# Antibody Fv design against a putative addiction module antidote protein

The target was a putative addiction module antidote protein from Pseudomonadota, or possibly one domain of it.

Target sequence: MKKEKFSRLDPAEFLETEEEMRLYLQITLEENGIKSFQRALGTVARARGMNELAEKTGLGRQNLYKALTEEANPKIETISKVVEALGMKLTVSA

The site covered the loops and helices from target Ser7 to Thr28, rich in acidic and hydrophobic residues, and a helical patch including Arg46, Arg61 and Tyr65.

Starting Fv: VH: QVQLVESGGGLVKPGGSLRLSCVSSGFDISYNNMSWVRQAPGGGLEWVANIYPFDGDKYYVDSVKGRFTSSRDNTKNSLFLQLNSLRAEDTGIYYCTRRLASYFNWGQGTLVTVSS VL: DVVLTQSPLSLPVILGQPASISCRSSQSLVNEIGITLLNWFQQRPGQSPRRLIYKASKRASGVPERFSGSGSGTDFTLEISRVEAEDVGIYYCMQNLYEPYTFGQGTKVEIK

The two are predicted to dock like this:
């Protein structure tokens, strides 16, 4: 039902393990597209730890946060650094 | 260590206004999902408002929509709830909360009494 | 809104004995990645609530092992294996899958 919007729930309220985070990112990309995936990366970064992720990517914490919104247009290199800092890999499948 | 300290409660007549504050420490409110929850005199708990990270999107329960407005000041690490057009059924203890998967923090609450 | 119905609403218990509280949801609390978003809170007299259990069965940090949660879908149980004097208070189930988040009515636990 529309008023019980799952999309407004902040997943940082339930994302705890790496498997939960990976599955959330995968489903979001597959079902909701790349802009939603960008926002989902930001959500996972908050659940995991913004300070650690900023250090691993070499981005300032505020810059990292701004880059991972639906409205942002980050470079693919930025997305790749975040994914790898989360311990994941970008892959292409046919 | 995480702390949430609410203030601004008091006695007010129906139709009146109050402004509640929640001063937070031990975490950065700009990256956290914050809420206002109230507890009626009979013990019932009700989510009043959800305040989402950074861009300030907000949810309000229908019973307070249009009357209550929440805001945050990230530079003061503080959350606010403006209570307008208060009614007797708004009486209760108002808690500020921070929500994450493995942590759920509550303040001590501030009492709002709406009575003629 | 999701309705959570607790049973019983008043629970007199005997120190050292087990106690059990149930919570039934008007709809499933499982999200799209298989996580169940049902929580249990304890409110001791004069204190703010604290979370005991999240994800239906996971014990929050610092919560004694005598507390356990179980259930899935719509039917959930909080168990206290051996009631201690400090367990007096009101216990609430809460769901955070759908806005508005909602609580059960509360179960008041008292020592007999």
């Amino acid at each position: 039902m529309k008023k019980e919007k799952f999309s407004r729930l902040d997943p940082a309220e339930f994302l705890e393990t790496e498997e939960e985070m990976r599955l959330y990112l995968q489903i979001t990309l597959e079902e909701n597209g790349i802009k939603s995936f960008q926002r989902a990366l930001g959500t996972v970064a908050r659940a995991r730890g913004m300070n650690e992720l900023a250090e691993k990517t070499g981005l300032g914490r505020q810059n990292l946060y701004k880059a991972l919104t639906e409205e942002a247009n980050p470079k693919i290199e930025t997305i790749s650094k975040v994914v790898e800092a989360l311990g994941m890999k970008l892959t292409v499948s046919a | 260590q995480v702390q949430l300290v609410e203030s601004g409660g008091g006695l007010v007549k129906p139709g009146g206004s109050l402004r509640l504050s929640c001063v937070s420490s031990g975490f950065d409110i700009s990256y956290n999902n914050m809420s206002w929850v109230r507890q009626a005199p009979g013990g019932g708990l009700e989510w009043v408002a959800n305040i989402y990270p950074f861009d300030g999107d907000k949810y309000y329960v229908d019973s307070v929509k249009g009357r209550f407005t929440s805001s945050r000041d990230n530079t003061k690490n503080s959350l606010f709830l403006q209570l307008n057009s208060l009614r007797a059924e708004d009486t209760g203890i108002y808690y500020c909360t921070r929500r994450l998967a493995s942590y759920f923090n509550w303040g001590q609450g501030t009492l709002v009494t709406v009575s003629s | 809104d999701v309705v959570l119905t607790q049973s019983p609403l008043s629970l007199p218990v005997i120190l050292g004995q087990p106690a059990s509280i149930s919570c039934r949801s008007s709809q499933s609390l499982v999200n799209e990645i298989g996580i169940t978003l049902l929580n249990w809170f304890q409110q001791r007299p004069g204190q703010s609530p604290r979370r005991l259990i999240y994800k239906a069965s996971k014990r929050a940090s610092g919560v004694p092992e005598r507390f356990s949660g179980s259930g899935s879908g719509t039917d959930f149980t909080l168990e206290i294996s051996r009631v201690e004097a400090e367990d007096v208070g009101i216990y609430y189930c809460m769901q955070n899958l759908y806005e508005p988040y909602t609580f059960g009515q509360g179960t008041k636990v008292e020592i007999k």

Numbering ran sequentially along each chain. All structures and outcomes were computed predictions, and none was measured. Each candidate was compared with the parent sequence, the best design up to that point.

## 1. Heavy-chain S30Y and light-chain K55F

Heavy-chain Ser30 had no stable contact, while light-chain Lys55 met target Phe14 and formed salt bridges with Glu16 and Glu20. This form was predicted to perform worse than the parent sequence and was dropped. It could not be placed reliably. Lost charge pairing was a plausible cause, though neither edit was tested alone.

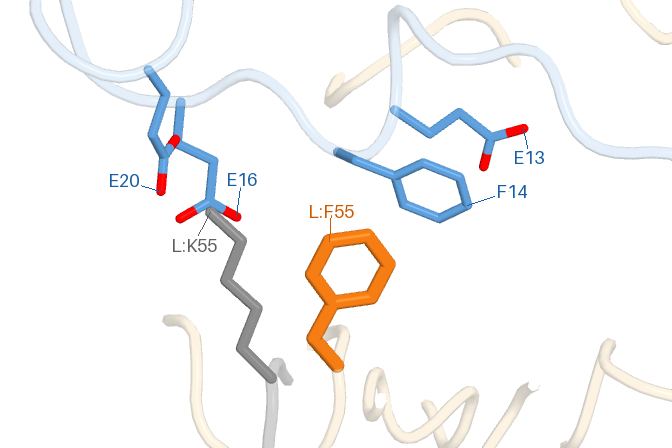
Light-chain K55F near target Phe14, Glu16 and Glu20, with the old side chain gray, the new one orange and target residues blue. In every panel, a dashed line is a polar contact in that particular model; some don't hold up in repeat predictions, and the text doesn't count them.

## 2. Light-chain Y98R

Light-chain Tyr98 made no consistent contact. With Y98R present, the modelled grip on the target held, and the parent sequence stayed. Arginine only grazed target Leu9, probably too little to matter.

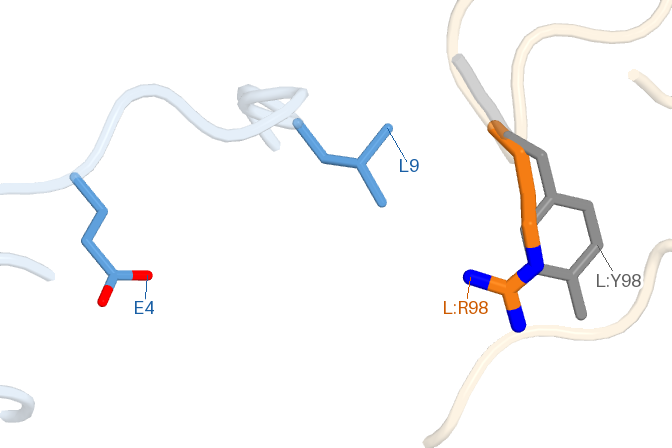
Light-chain Y98R with target Glu4 and Leu9.

## 3. Heavy-chain D57S and light-chain N31F

Heavy-chain Asp57 formed a salt bridge with target Arg8, and light-chain Asn31 brushed target Phe14. Predicted binding improved, and both edits were carried forward. Serine hydrogen-bonded to target Arg8, while phenylalanine nestled against target Leu9, Pro11, Phe14 and Tyr24. Covering this hydrophobic patch likely helped, although the edits were not separated.

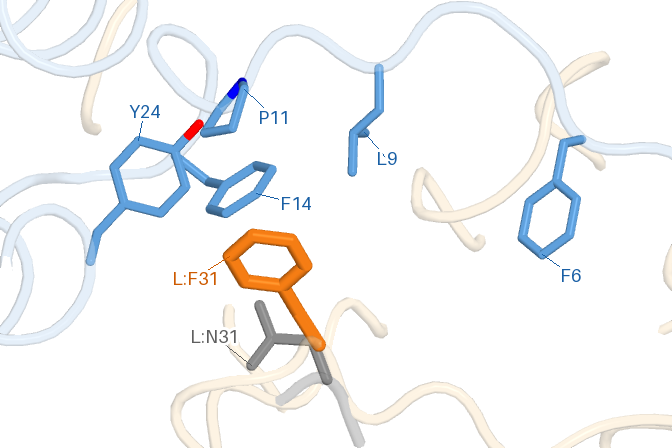
Light-chain N31F with target Leu9, Pro11, Phe14 and Tyr24.

## 4. Heavy-chain F54Y and A101P

Heavy-chain Phe54 rested on target Arg46, Met50 and Tyr65, and heavy-chain Ala101 shared backbone hydrogen bonds with target Ala12 and Glu13. The candidate was expected to bind about as tightly as the parent sequence and was not kept. Tyrosine retained target Arg46 and Tyr65. Proline, which lacks an amide hydrogen, lay along target Glu13 to Glu16, perhaps trading hydrogen bonds for packing.

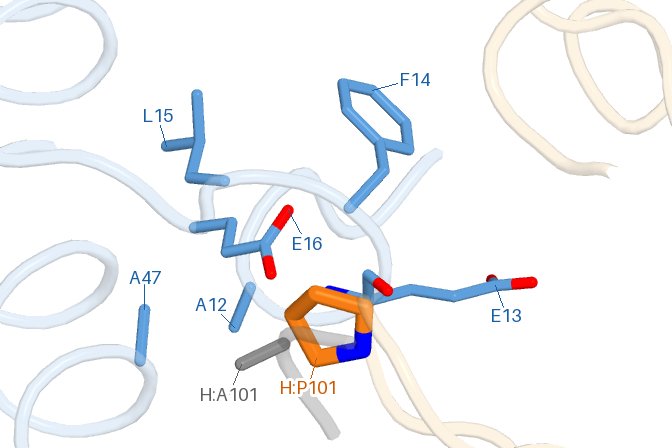
Heavy-chain A101P with target Ala12 to Glu16 and Ala47.

## 5. Heavy-chain N33G and R99E

Heavy-chain Asn33 hydrogen-bonded to target Asp10, and heavy-chain Arg99 formed a salt bridge with target Glu13. In the prediction, this form performed worse than the parent sequence, so it was discarded. Both interactions vanished, the new glutamate sat near target Glu13, and the binder shifted. Charge repulsion and the lost bonds could each have contributed.

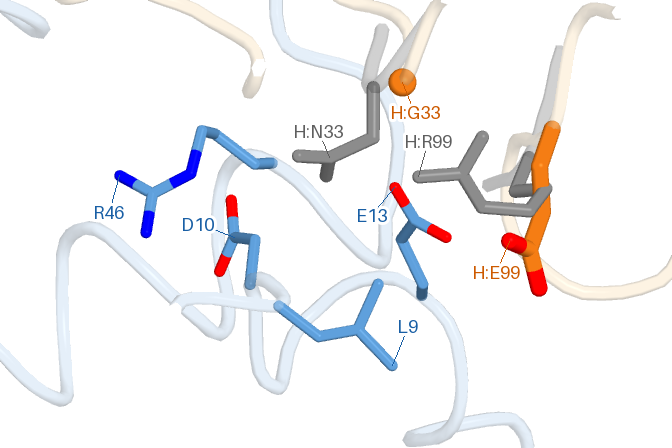
Heavy-chain R99E and N33G with target Asp10 and Glu13.

## 6. Heavy-chain F54Y

Heavy-chain Phe54, against target Arg46, Met50 and Tyr65, was now edited alone. With F54Y in place, the computed hold stayed about the same, and the edit was left out. Tyrosine lost target Met50 but kept the other contacts, suggesting that either ring served.

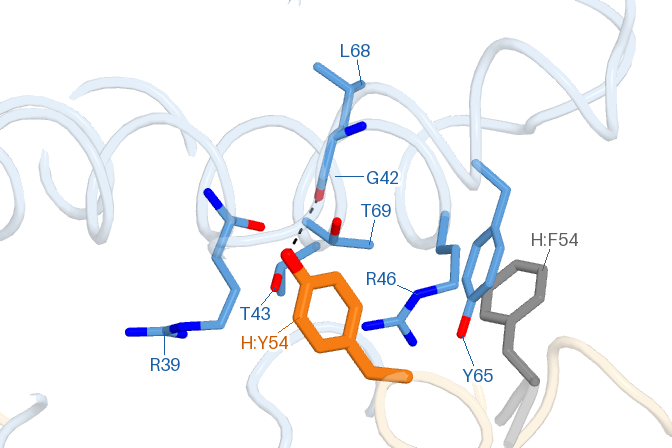
Heavy-chain F54Y near target Arg46 and Tyr65, with the old binder laid onto the new pose.

## 7. Heavy-chain D28W and light-chain N96I

Heavy-chain Asp28 formed a salt bridge with target Arg61, while light-chain Asn96 skimmed target Leu9 and Glu13. Predicted binding was essentially unaffected, and the parent sequence stood. Tryptophan found no lasting partner. In a shifted pose, isoleucine met target Phe14 and its backbone bonded to target Ser7, so light-chain gains may have offset heavy-chain losses.

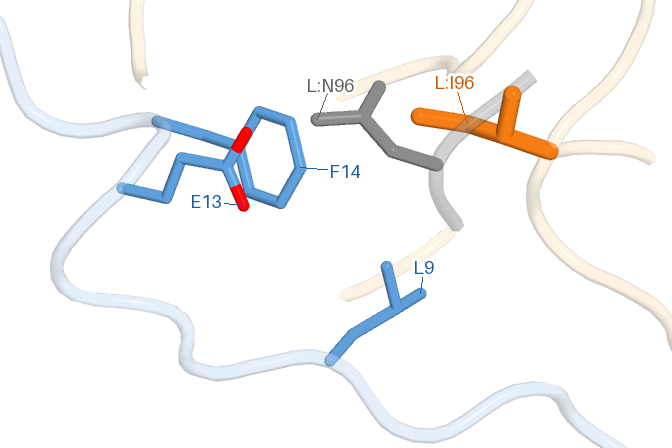
Light-chain N96I with target Leu9, Glu13 and Phe14.

## 8. Light-chain Y54N and L97E

Light-chain Tyr54, in the framework, hydrogen-bonded to target Glu16, and light-chain Leu97 leaned on target Leu9. The candidate was expected to bind more weakly than the parent sequence and was dropped. Both replacements scarcely reached those partners. Asparagine was probably too short, and glutamate may have been ill suited to a hydrophobic neighbour.

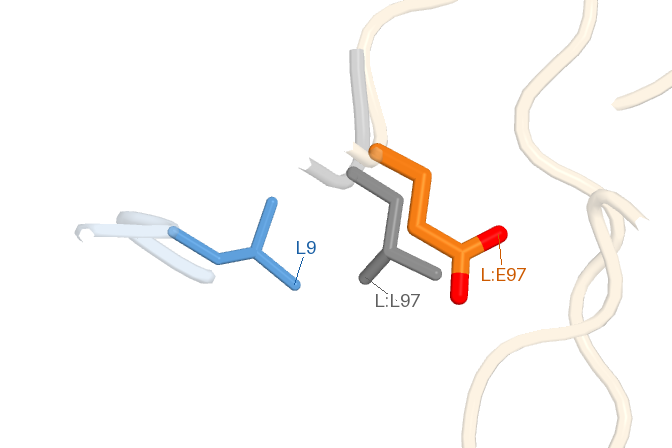
Light-chain L97E with target Leu9.

## 9. Light-chain I33M and L97D

Light-chain Ile33 lay against target Glu20, Leu23, Tyr24 and Ile27, and light-chain Leu97 against target Leu9. This form was predicted to perform far worse than the parent sequence and was rejected. Methionine kept only target Leu23 and Tyr24, aspartate left target Leu9, and light-chain Phe31 lost some packing. Together, the edits apparently eroded the hydrophobic interface.

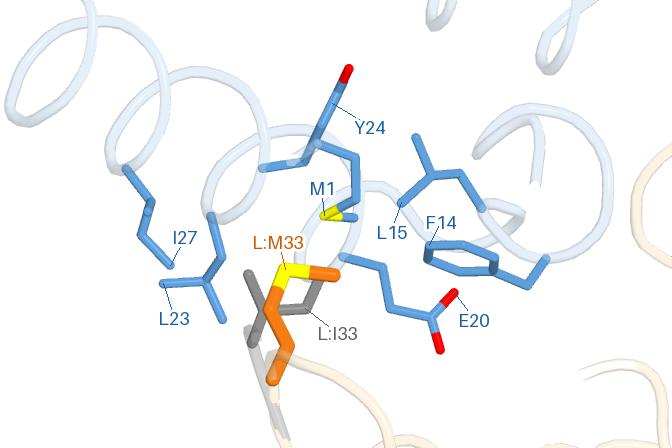
Light-chain I33M with target Glu20, Leu23, Tyr24 and Ile27.

## 10. Heavy-chain A101P

Heavy-chain Ala101, backbone-bonded to target Ala12 and Glu13, was edited on its own. With A101P present, the modelled grip held, and the parent sequence was retained. Packing along target Glu13 to Glu16 again replaced those bonds, seemingly an even exchange.

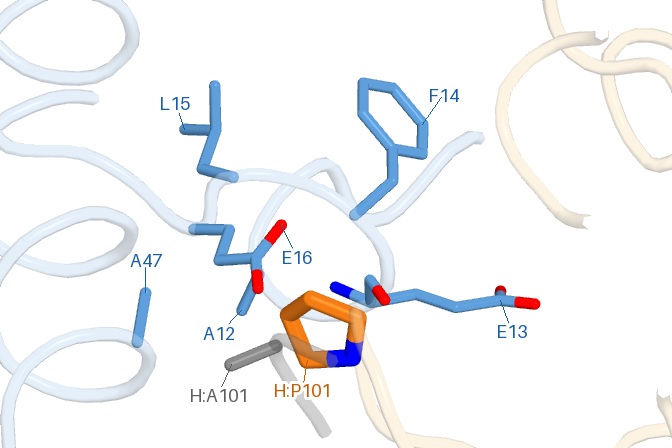
Heavy-chain A101P beside target Ala12 to Glu16.

## 11. Heavy-chain Y31D and N33Q

Heavy-chain Tyr31 and Asn33 hydrogen-bonded to target Arg61 and Asp10, respectively. Predicted binding suffered greatly, and the pair was discarded. Aspartate formed a salt bridge with target Arg61, but glutamine lost target Asp10, and heavy-chain Ala101 lost its backbone bonds. The longer amide may have fitted poorly, though this pair could not establish that.

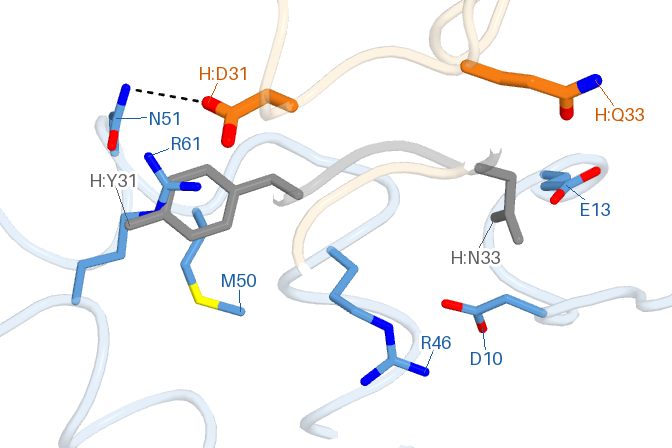
Heavy-chain Y31D and N33Q with target Asp10, Glu13 and Arg61.

## 12. Heavy-chain A101P and light-chain F31Y

Heavy-chain Ala101 bonded to the target backbone, and light-chain Phe31 covered target Leu9, Pro11, Phe14 and Tyr24. The candidate was expected to bind about as tightly as the parent sequence and was not adopted. Proline packed as before, while tyrosine kept target Leu9 and Phe14, possibly the more important part of that patch.

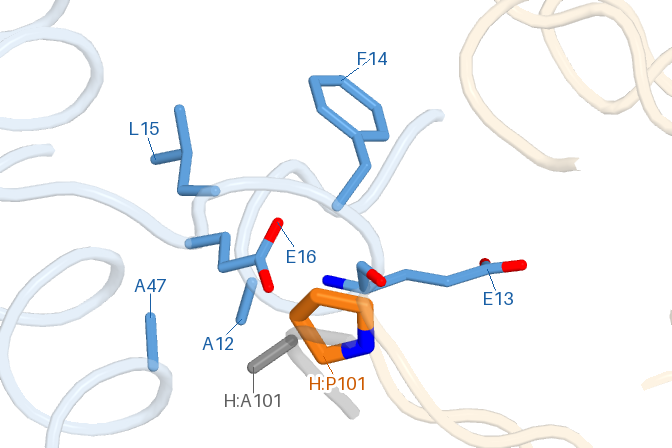
Heavy-chain A101P with target Glu13, Phe14, Leu15 and Glu16.

## 13. Light-chain E99Q

Light-chain Glu99 hydrogen-bonded to target Ser7 through both side chain and backbone. The E99Q form was predicted to outperform the parent sequence and replaced it. Glutamine only brushed target Arg8, which gained a backbone hydrogen bond with heavy-chain Tyr52 and lost its bond with heavy-chain Ser57. These contacts did not clearly explain the gain. Removing a negative charge near an acidic stretch of the target may have helped.

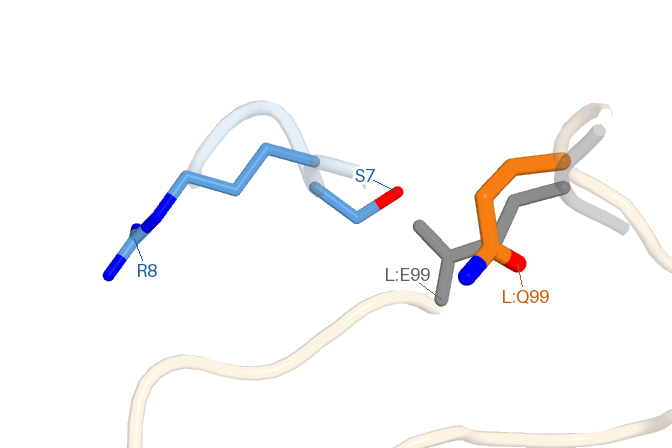
Light-chain E99Q with target Ser7 and Arg8.

## 14. Heavy-chain Y52G and light-chain L97I

Heavy-chain Tyr52 lay on target Arg8 and Asp10 and bonded to the former's backbone, while light-chain Leu97 now only grazed target Leu9. With these edits, the computed hold loosened, and neither was kept. Glycine made no stable contact, and isoleucine touched target Ser7 and Leu9 lightly. Losing the tyrosine seemed the likelier cause, but it was not isolated.

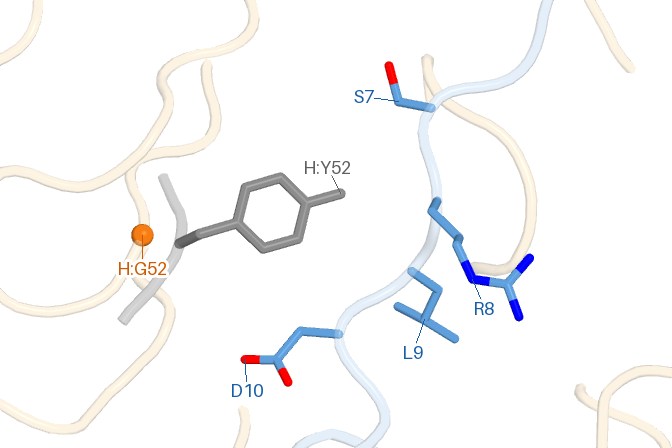
Heavy-chain Y52G with target Ser7 to Asp10.

## 15. Light-chain N96L

In this parent sequence, light-chain Asn96 hydrogen-bonded to target Glu13. With N96L, predicted binding suffered badly, and the edit was rejected. Leucine merely skimmed target Leu9 and Glu13, probably depriving the carboxylate of a polar partner. Isoleucine had been tolerated in candidate 7, but that parent lacked the hydrogen bond, and a shifted pose supplied other contacts.

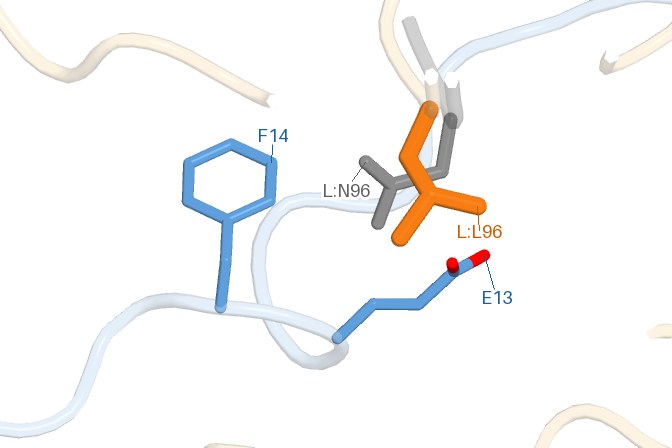
Light-chain N96L with target Glu13 and Phe14.

## 16. Heavy-chain Y31D and light-chain E32Y

Heavy-chain Tyr31 rested on target Met50 and Arg61, while light-chain Glu32 hardly reached target Tyr24, Ile27 and Thr28. The candidate was expected to bind more tightly than the parent sequence, and both edits were kept. Aspartate formed a salt bridge with target Arg61 and a hydrogen bond with Tyr65. The new tyrosine packed against target Tyr24 and Ile27 and bonded to Thr28. Either edit could have driven the gain, which also hinted that N33Q had been the liability in candidate 11.

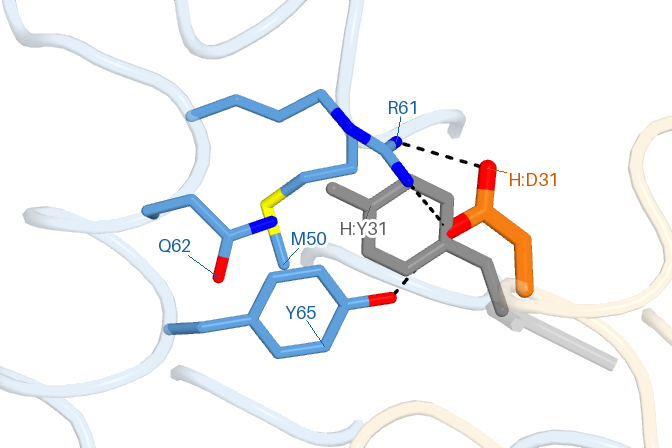
Heavy-chain Y31D with target Met50, Arg61, Gln62 and Tyr65.

## Final design and what the target favored

Candidate 16 was the best overall and was predicted to bind far better than the starting Fv. It carried heavy-chain Y31D and D57S and light-chain N31F, E32Y and E99Q.

Final sequence: VH: QVQLVESGGGLVKPGGSLRLSCVSSGFDISDNNMSWVRQAPGGGLEWVANIYPFDGSKYYVDSVKGRFTSSRDNTKNSLFLQLNSLRAEDTGIYYCTRRLASYFNWGQGTLVTVSS VL: DVVLTQSPLSLPVILGQPASISCRSSQSLVFYIGITLLNWFQQRPGQSPRRLIYKASKRASGVPERFSGSGSGTDFTLEISRVEAEDVGIYYCMQNLYQPYTFGQGTKVEIK

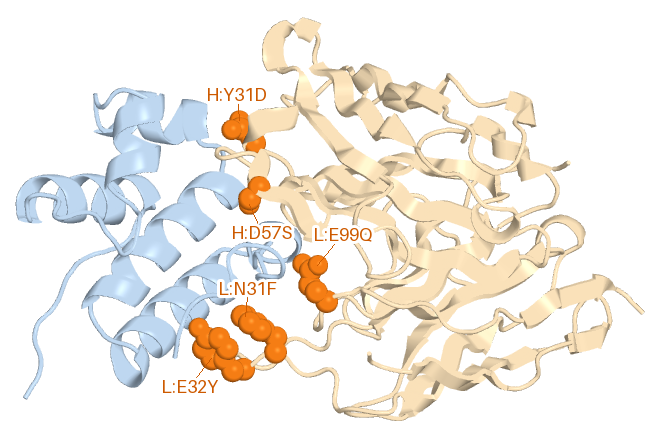
The final complex, with the target pale blue, the binder pale orange and side chains that differ from the start as orange spheres.

The predictions favored aromatic residues at light-chain 31 and 32, beside light-chain Ile33, over the target's hydrophobic patch of Leu9, Phe14, Tyr24 and Ile27. Around the target's acids they favored cations and hydrogen-bond donors: heavy-chain Asn33 for target Asp10, heavy-chain Arg99 and light-chain Tyr101 for target Glu13, and light-chain Tyr54 and Lys55 for target Glu16. Aspartates at heavy-chain 28 and 31 paired with target Arg61, heavy-chain Tyr52 engaged target Arg8, and either tested ring suited heavy-chain 54.

Single edits gave the clearest evidence, favoring glutamine over glutamate at light-chain 99 and asparagine over leucine at light-chain 96. On the weaker evidence of paired edits, the predictions argued against acids at heavy-chain 99 or light-chain 97, resizing heavy-chain Asn33, and removing the side chains that partnered the target's acidic residues.